# Mutating an antibody Fv against the ribonuclease P protein

The target is the protein component of ribonuclease P from Actinomycetota, part of the enzyme that trims the 5′ leader from precursor tRNA. Its site is rich in arginine and lysine and combines an N-terminal loop and helix with a nearby strand and a second helix. The binder is an antibody Fv, with its heavy and light chains each numbered sequentially.

Target sequence: MTTIWRIRDRATFVALRRSERRVRRGPITVTWAPGDPAEPPRVAYAIGKHVGGATVRNRVRRRMRAIIRDLERPLGPGAWLIGATPEVAKLSYGELKAVVAEAVGALDREQGGA

Starting Fv: VH: EVQLVESGGGLVQPGRSLRLSCAASGFTFDDYAMHWARQVPGKGLEWVSGINWDADFIEYADSVKGRFAMSRDNAKNSLYLEMNSLRTEDTALYYCAKNLDEDDINFYGGMEVWGQGTTVTVSS VL: DIQMTQSPSSLSASVGDRVTITCRASQSIEGFLSWYQQKPGKAPKLLINSASTLQSGVPPWFSGSGSGTDFTLTISSLQPEDFATYYCQQDNKAPFTFGQGTKVEIK

Predicted starting complex, target first:
Amino acid sequence: MTTIWRIRDRATFVALRRSERRVRRGPITVTWAPGDPAEPPRVAYAIGKHVGGATVRNRVRRRMRAIIRDLERPLGPGAWLIGATPEVAKLSYGELKAVVAEAVGALDREQGGA
Amino acid sequence: EVQLVESGGGLVQPGRSLRLSCAASGFTFDDYAMHWARQVPGKGLEWVSGINWDADFIEYADSVKGRFAMSRDNAKNSLYLEMNSLRTEDTALYYCAKNLDEDDINFYGGMEVWGQGTTVTVSS
Amino acid sequence: DIQMTQSPSSLSASVGDRVTITCRASQSIEGFLSWYQQKPGKAPKLLINSASTLQSGVPPWFSGSGSGTDFTLTISSLQPEDFATYYCQQDNKAPFTFGQGTKVEIK
């Protein structure tokens, strides 16, 4: 079971918003910013009102949390922001899982050149 | 105009409970995080708690953690603070406040608009 | 928790004076500090967010500066309406603690 912490400080969110380390796959955007490499990854989910009503947003967020915790290749250190467009609500769980895994994996490859 | 109106304060004995409400108008309530703060008359400000726009992230000051529960009802444009196991040191004027930023994942930023407060007195 | 210490606790000043209030955080809050003004019997009013950003309708003789742990609110020419208590608050990391306040009184 992968340990994942919440992002709990404003400085980290500002770093994520300014980061160029960003990948989009279908309705999913993943952004990364450096953190303490000795700490577990920190994750936040940017599932705003544009995605749908409260019930839809809560369902999407719960599904994303489950997917992120169970990734075959766990998240690396640092801060991760997972965002979505409205089309995310149309995906099945399996489709969402595949897209999230692909987005995270693509971003890891872009970071991990050395 | 943004308006926040607190209610539900009163005089209670130590160990009892109160529920405060804050009615919001003049803005899209579910775009914003909300805060509670308090102030003992003649004393400084204390941040009490904050809740993000959809209530999936709630934080408390150490002095109230485990005793107070913050909630919101976005359909009613209302914010709540359930205060349990009240102590004399909880005596204060309680404010609700609207967060400056409409950040959909956190409640950082300044407390932009404040209500006028509702008084809670905890005394024997 | 992050402790916020204001200095001075109170000061007396005359209209037209330059007033400086400092706020120190017990650990870095980068630039995530707000300043509030409170007059007796009124709710606090947000003056400055993110250390230096003046809020709409705040007079131009208010300014803020600082980063890391040391922050300053400056009133370049004190006006009669500026006699009040001023609070800093960090919003980097919950709990979002306030300083103890600085009362600015007429001399």
């Amino acid at each position: 079971m992968t340990t994942i912490w919440r992002i709990r400080d404003r400085a980290t969110f500002v770093a994520l918003r300014r980061s160029e380390r960003r990948v989009r796959r279908g309705p999913i955007t993943v952004t990364w910013a450096p953190g303490d490499p000795a700490e577990p990854p920190r994750v936040a989910y940017a599932i705003g009102k544009h995605v749908g009503g409260a019930t839809v947003r809560n369902r999407v967020r719960r599904r994303m949390r489950a997917i992120i915790r169970d990734l075959e290749r766990p998240l690396g250190p640092g801060a991760w922001l997972i965002g979505a467009t409205p089309e995310v609500a149309k995906l099945s769980y399996g489709e969402l899982k595949a897209v999230v895994a692909e987005a995270v994996g693509a971003l890891d490859r872009e970071q991990g050149g050395a | 105009e943004v308006q926040l109106v607190e209610s539900g304060g009163g005089l209670v004995q130590p160990g009892r409970s109160l529920r405060l409400s804050c009615a919001a108008s003049g803005f899209t309530f579910d775009d914003y995080a909300m805060h509670w703060a308090r102030q003992v008359p003649g004393k400084g400000l204390e941040w009490v708690s904050g809740i993000n726009w959809d209530a999936d992230f709630i934080e408390y000051a150490d002095s109230v953690k485990g005793r107070f529960a913050m909630s919101r009802d976005n359909a009613k444009n209302s914010l709540y603070l359930e205060m349990n196991s009240l102590r004399t040191e909880d005596t204060a004027l309680y404010y609700c406040a609207k967060n400056l930023d409409e950040d959909d994942i956190n409640f950082y930023g300044g407390m932009e608009v404040w209500g006028q407060g509702t008084t809670v007195t905890v005394s024997s | 928790d992050i402790q916020m210490t204001q200095s001075p606790s109170s000061l007396s000043a005359s209209v037209g004076d330059r007033v400086t209030i400092t706020c120190r955080a017990s650990q870095s809050i980068e630039g995530f500090l707000s300043w509030y003004q409170q007059k007796p019997g009124k709710a606090p009013k947000l003056l400055i967010n993110s250390a230096s950003t003046l809020q709409s309708g705040v007079p131009p003789w208010f300014s803020g500066s600082g980063s890391g742990t040391d922050f300053t609110l400056t009133i370049s020419s004190l006006q009669p309406e500026d006699f009040a208590t001023y609070y800093c608050q960090q919003d980097n990391k919950a709990p979002f603690t306030f300083g103890q306040g600085t009362k600015v009184e007429i001399k």

All structures and binding effects described here are computed, and none has been tested experimentally. Each candidate is compared with its parent, the best design up to that point.

## Light D91S

Light D91, in CDR-L3, packs against target R10 and forms a salt bridge with it. The serine variant is predicted to lower affinity and is set aside. It yields no reliable bound structure, so its contacts are unknown. Serine is shorter and uncharged, and the likely cost is the loss of a negative partner for the arginine.

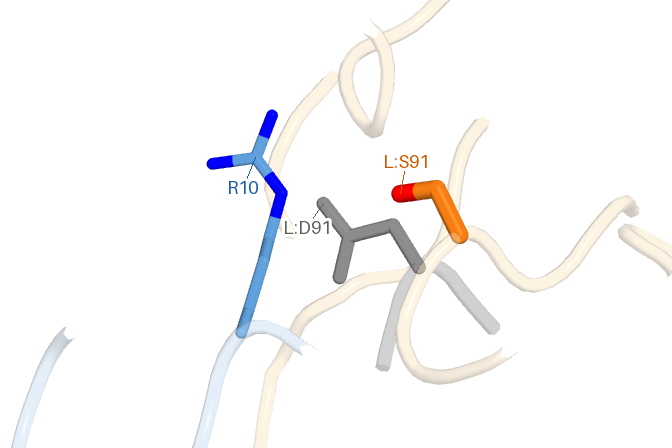
Light D91S beside target R10, with the old side chain in gray, the new one in orange and the target in blue. Each close-up shows one of several predicted models, with close polar atoms joined by dashes; the description keeps to bonds found in a majority of the models.

## Light D91R

Here arginine replaces the same aspartate, the salt-bridge partner of target R10. In the model, D91R appears to leave the Fv worse at binding, and its placement on the target is again uncertain. A long positive side chain could repel R10, but the simplest reading of both mutations is that this position needs its carboxylate.

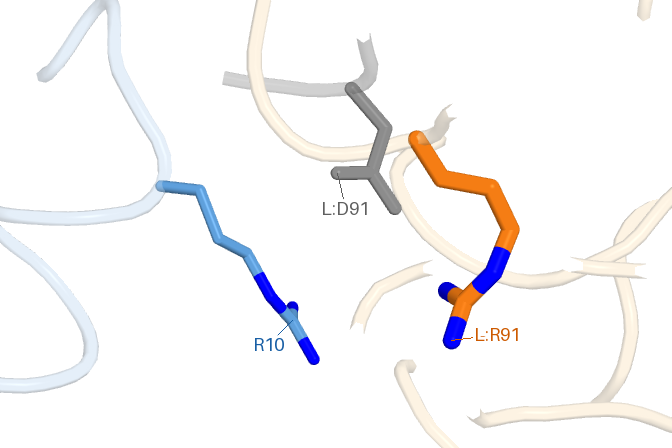
Light D91R beside target R10.

## Light F32W

Light F32, in CDR-L1, lies against target R10, A11 and V14. With tryptophan there, the predicted outcome is a looser binder than the parent. The complex cannot be modeled with confidence, which leaves the cause open, although the larger indole may not fit a helix surface that accommodates a phenyl ring.

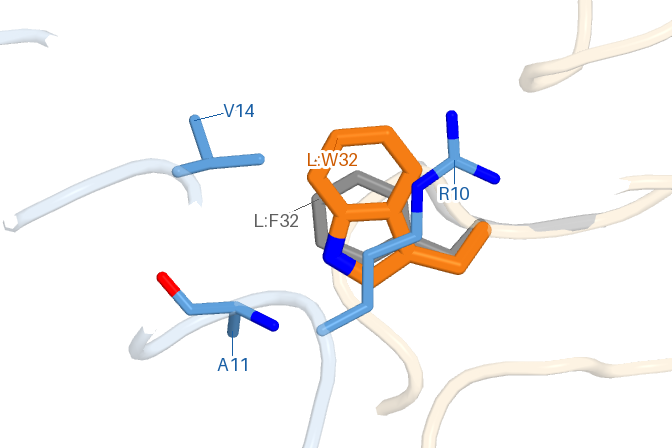
Light F32W, superimposed on the parent's pose, with target R10, A11 and V14.

## Light N49L

Light N49 is a framework residue that only grazes target R10. N49L is predicted to be affinity-lowering, so the starting design remains the parent. No dependable binding mode emerges, and so faint an original contact does little to explain the result. Leucine may suit the polar surroundings of the arginine less well than an amide does.

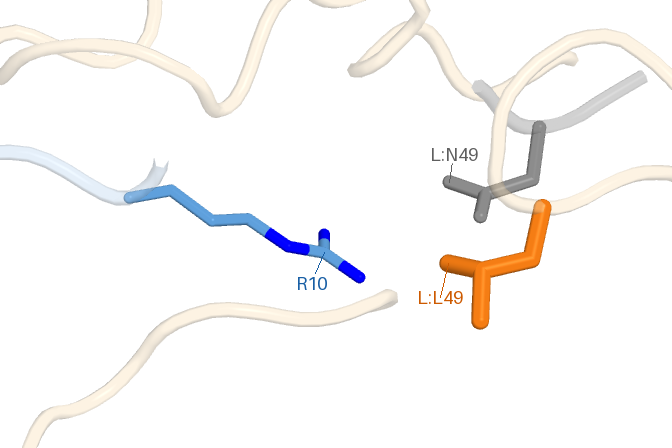
Light N49L near target R10.

## Heavy D104Q

Heavy D104, in CDR-H3, makes marginal contact with target A46 and G48. Glutamine appears to leave the modeled Fv far better at binding, and this candidate becomes the parent.

Heavy Q104 hydrogen bonds to the backbone of target K49, and CDR-H2 also resettles. Heavy W53 gains packing on target K49, heavy D54 pairs with target R57, and heavy F57 trades target R8 for F13, while heavy D56 loses its salt bridge to target R65. The benefit need not come from the new hydrogen bond. A neutral side chain may simply sit more comfortably than a carboxylate against this stretch of backbone.

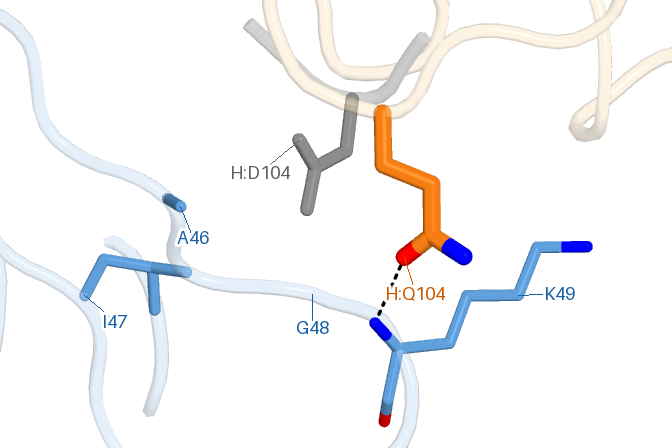
Heavy D104Q with target A46, I47, G48 and K49.

## Heavy F57W

Heavy F57, in CDR-H2, now rests on target F13. The tryptophan variant is expected to bind more tightly than the parent and is carried forward. Heavy W57 keeps the contact with F13 and also reaches target R6. Elsewhere, heavy D101 gains a salt bridge to target R10, and light K93 packs on target R8. The broader ring probably covers more of a surface where both aromatic and arginine side chains offer flat faces.

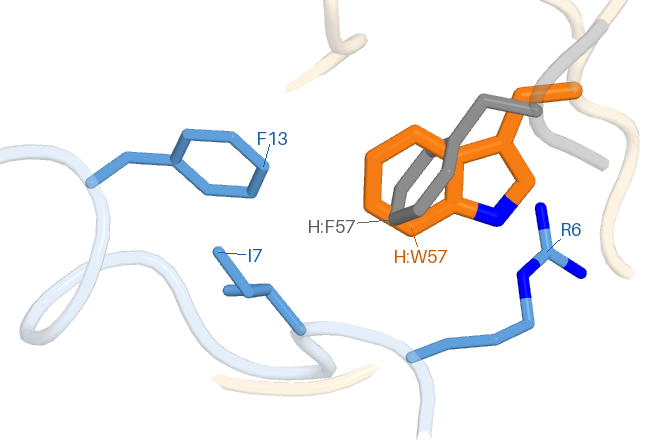
Heavy F57W with target R6, I7 and F13.

## Heavy N106Q

Heavy N106, in CDR-H3, touches target F13 only lightly in this parent. N106Q is predicted to lower affinity sharply and is not retained. Glutamine does pack on F13, and heavy W57 gains contact with target R8, but light D91 no longer packs on target R10. The extra methylene may disturb a closely fitted region, so that added local contact comes at the expense of the wider interface.

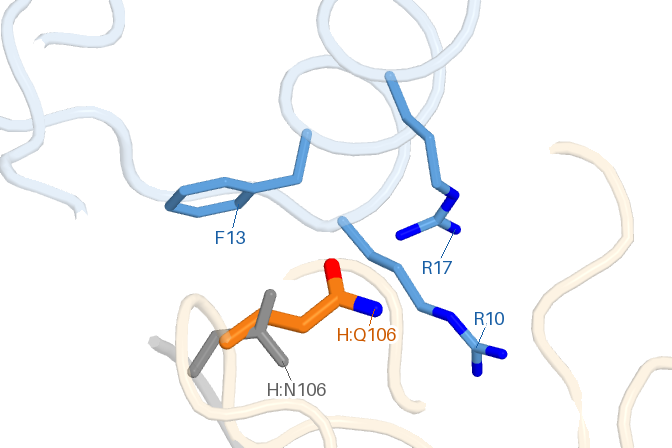
Heavy N106Q with target R10, F13 and R17.

## Heavy E102K

Heavy E102, also in CDR-H3, has no persistent contact with the target. In the model, reversing its charge appears to make the Fv a much better binder, and the candidate becomes the parent.

The lysine makes no lasting contact either. Heavy D30 gains packing on target K49 as heavy Q104 loses it, and heavy W57 comes away from target R6. These shifts do not explain so large a gain, nor does overall charge, since the site is already positive. An indirect effect on the conformation of this acidic loop is one possibility.

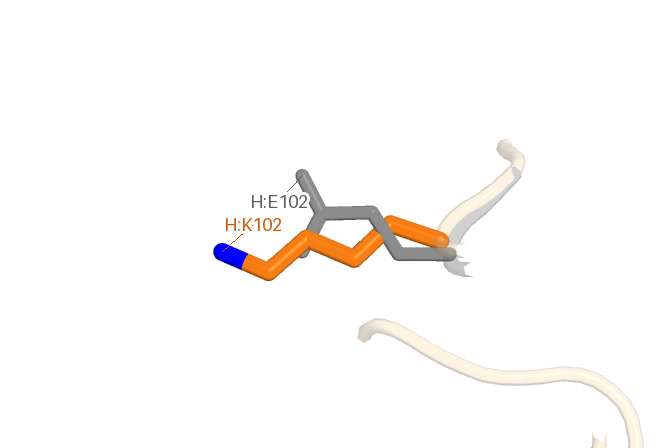
Heavy E102K, with no target residue near enough to be drawn.

## Heavy W57Y

Heavy W57 packs on target F13. With tyrosine in its place, the predicted outcome is weaker binding than the parent's, so tryptophan stays. Heavy Y57 leaves F13, lies against target R6 and hydrogen bonds to the backbone of target I7. Heavy Q104 loses its packing on target G48, light K93 its packing on target R8, and light N92 a hydrogen bond to target R10. Together with the phenylalanine result, this suggests that a large ring on F13 is worth more than a new polar contact.

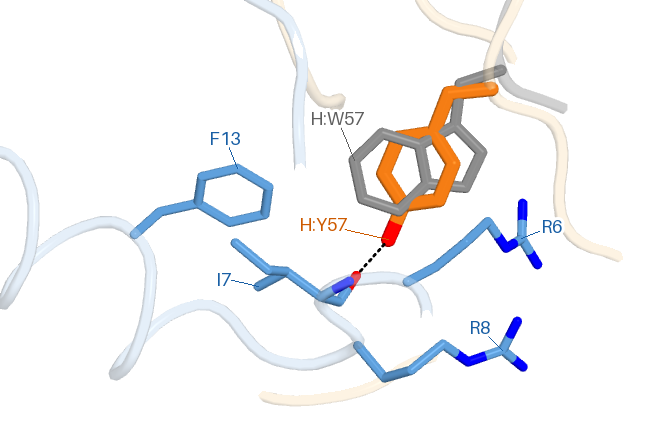
Heavy W57Y with target R6, I7, R8 and F13.

## Heavy G109D

Heavy G109, in CDR-H3, lies at the edge of contact with target R10. G109D is predicted to be strongly affinity-lowering and is discarded. The aspartate remains peripheral and forms no salt bridge. Heavy F107 gains packing on target R10, and heavy W57 on target R6 and R8. However, heavy Q104 loses its contacts with target G48 and K49, and heavy Y108 leaves target D9. The loop probably depends on the small size or backbone freedom of glycine.

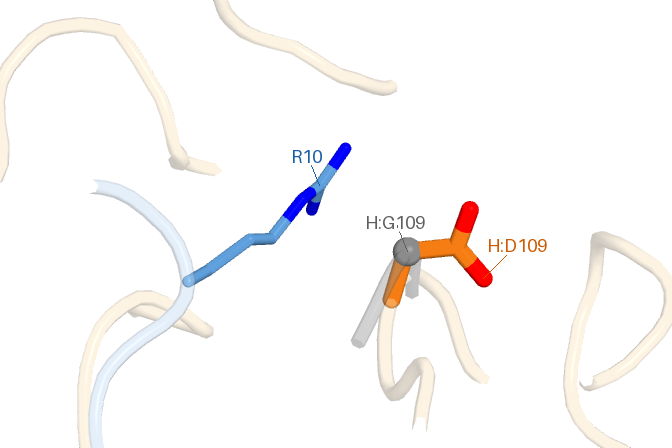
Heavy G109D near target R10.

## Light N92L

Light N92, in CDR-L3, forms a backbone-to-backbone hydrogen bond with target R10 and further hydrogen bonds to the backbone of target R10 and A11. In the model, leucine leaves the Fv about as good at binding, and the parent is kept.

Light L92 preserves the main-chain bond and packs on target D9, which also gains contacts from heavy Y108 and light K93. Packing is lost between heavy D30 and target K49, light E30 and target A11, and light K93 and target R8. The new contacts plausibly offset the losses, while the main-chain bond needs no particular side chain.

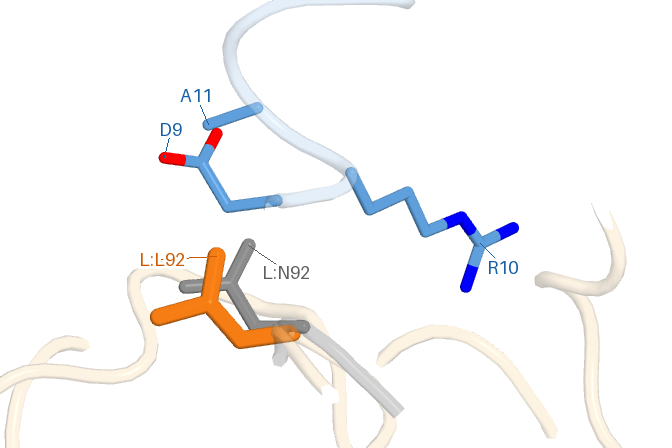
Light N92L with target D9, R10 and A11.

## Light K93S

Light K93, in CDR-L3, lies against target R8. The serine variant is expected to bind more loosely than the parent and is dropped. Light S93 contacts target D9 instead, and heavy W57 regains target R6. Meanwhile, light N92 loses a hydrogen bond to target R10, and heavy Q104 moves off target G48. Lysine's long aliphatic stem probably provides packing that serine is too short to supply.

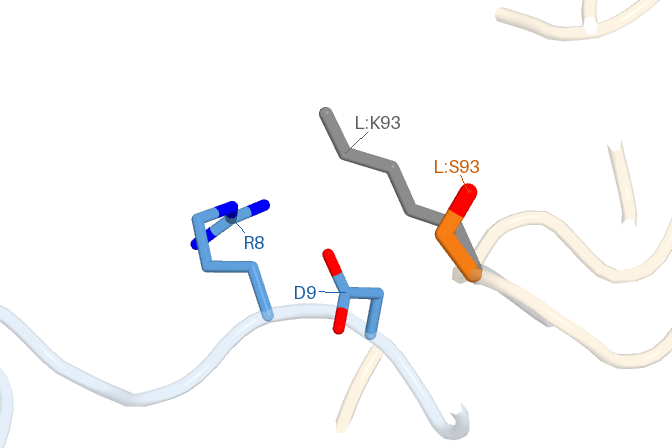
Light K93S with target R8 and D9.

## Heavy Q104L

Heavy Q104 packs on target G48 and hydrogen bonds to the backbone of target K49. Q104L is predicted to roughly preserve affinity, and the parent is unchanged. Leucine only brushes K49, and light K93 loses its contact with target R8. Since the hydrogen bond appears dispensable, the earlier gain at this position more likely came from removing aspartate.

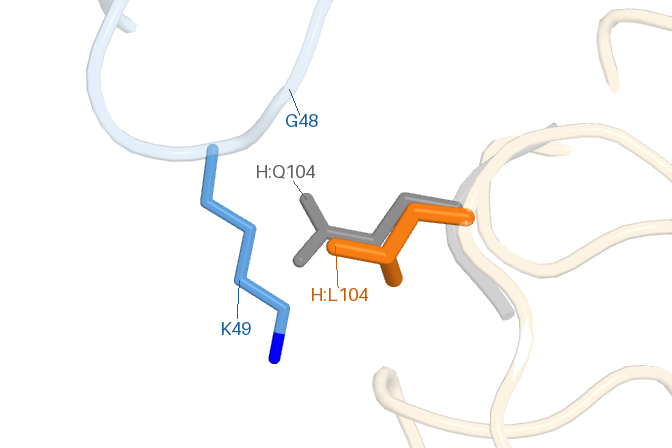
Heavy Q104L with target G48 and K49.

## Heavy N106D

In the current parent, heavy N106 packs on target F13. Aspartate appears to leave the modeled Fv worse at binding and is not adopted. Heavy D106 keeps only a faint contact with F13, although heavy W57 gains packing on target R6. The two side chains are nearly the same size, so the likely problem is a charge beside an aromatic ring. With the glutamine result, this points to a need for a side chain that is both short and neutral.

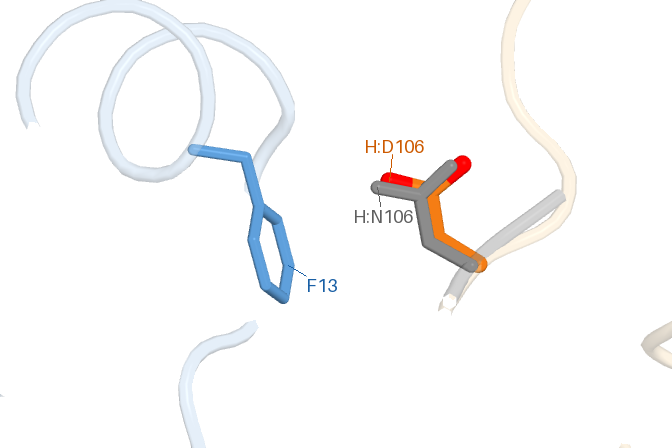
Heavy N106D beside target F13.

## Heavy F57W+E102K+D104Q

The best design carries heavy F57W+E102K+D104Q and an unchanged light chain. Its interface is modeled with confidence, and it is predicted to bind far better than the starting Fv.

Final Fv: VH: EVQLVESGGGLVQPGRSLRLSCAASGFTFDDYAMHWARQVPGKGLEWVSGINWDADWIEYADSVKGRFAMSRDNAKNSLYLEMNSLRTEDTALYYCAKNLDKDQINFYGGMEVWGQGTTVTVSS VL: DIQMTQSPSSLSASVGDRVTITCRASQSIEGFLSWYQQKPGKAPKLLINSASTLQSGVPPWFSGSGSGTDFTLTISSLQPEDFATYYCQQDNKAPFTFGQGTKVEIK

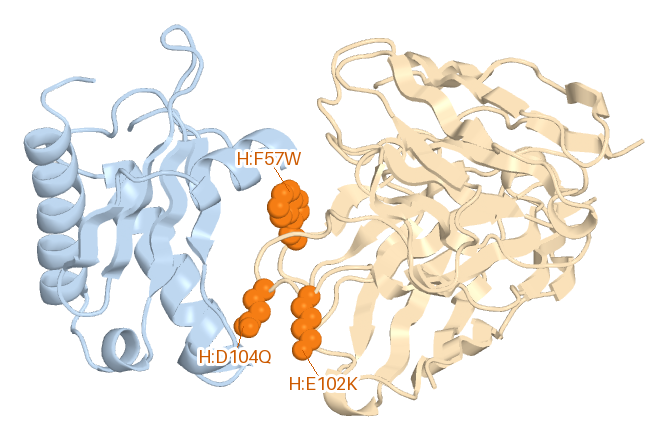
The final complex, with the target in pale blue, the Fv in pale orange and the side chains that differ from the start as orange spheres.

## What the predictions favor

The modeled interface centers on target R10 and F13. Around R10, the predictions favor aspartate at light 91, phenylalanine at light 32 and asparagine at light 49. Light 92 bonds through its backbone and accepts asparagine or leucine, while light 93 prefers lysine to serine beside target R8. Around F13, they favor tryptophan at heavy 57 and a short, neutral asparagine at heavy 106. Heavy I105 and Y108 also pack there, but neither is varied.

Acidic residues meet the basic rim of the site: heavy D30 and D31 pair with target K49, heavy D54 with target R57 and R61, heavy D56 with target R61, and heavy E59 with target R6. Heavy W53 packs on target G48, K49 and R57. These roles are inferred from the structure alone.

Despite the target's positive charge, the predictions do not favor acid everywhere. Within CDR-H3 they prefer lysine to glutamate at heavy 102, neutral glutamine or leucine at heavy 104, and glycine at heavy 109. The changes to avoid are removing the carboxylate at light 91, enlarging light 32 or heavy 106, shrinking the ring at heavy 57, and placing aspartate at heavy 104, 106 or 109, where it finds no salt-bridge partner.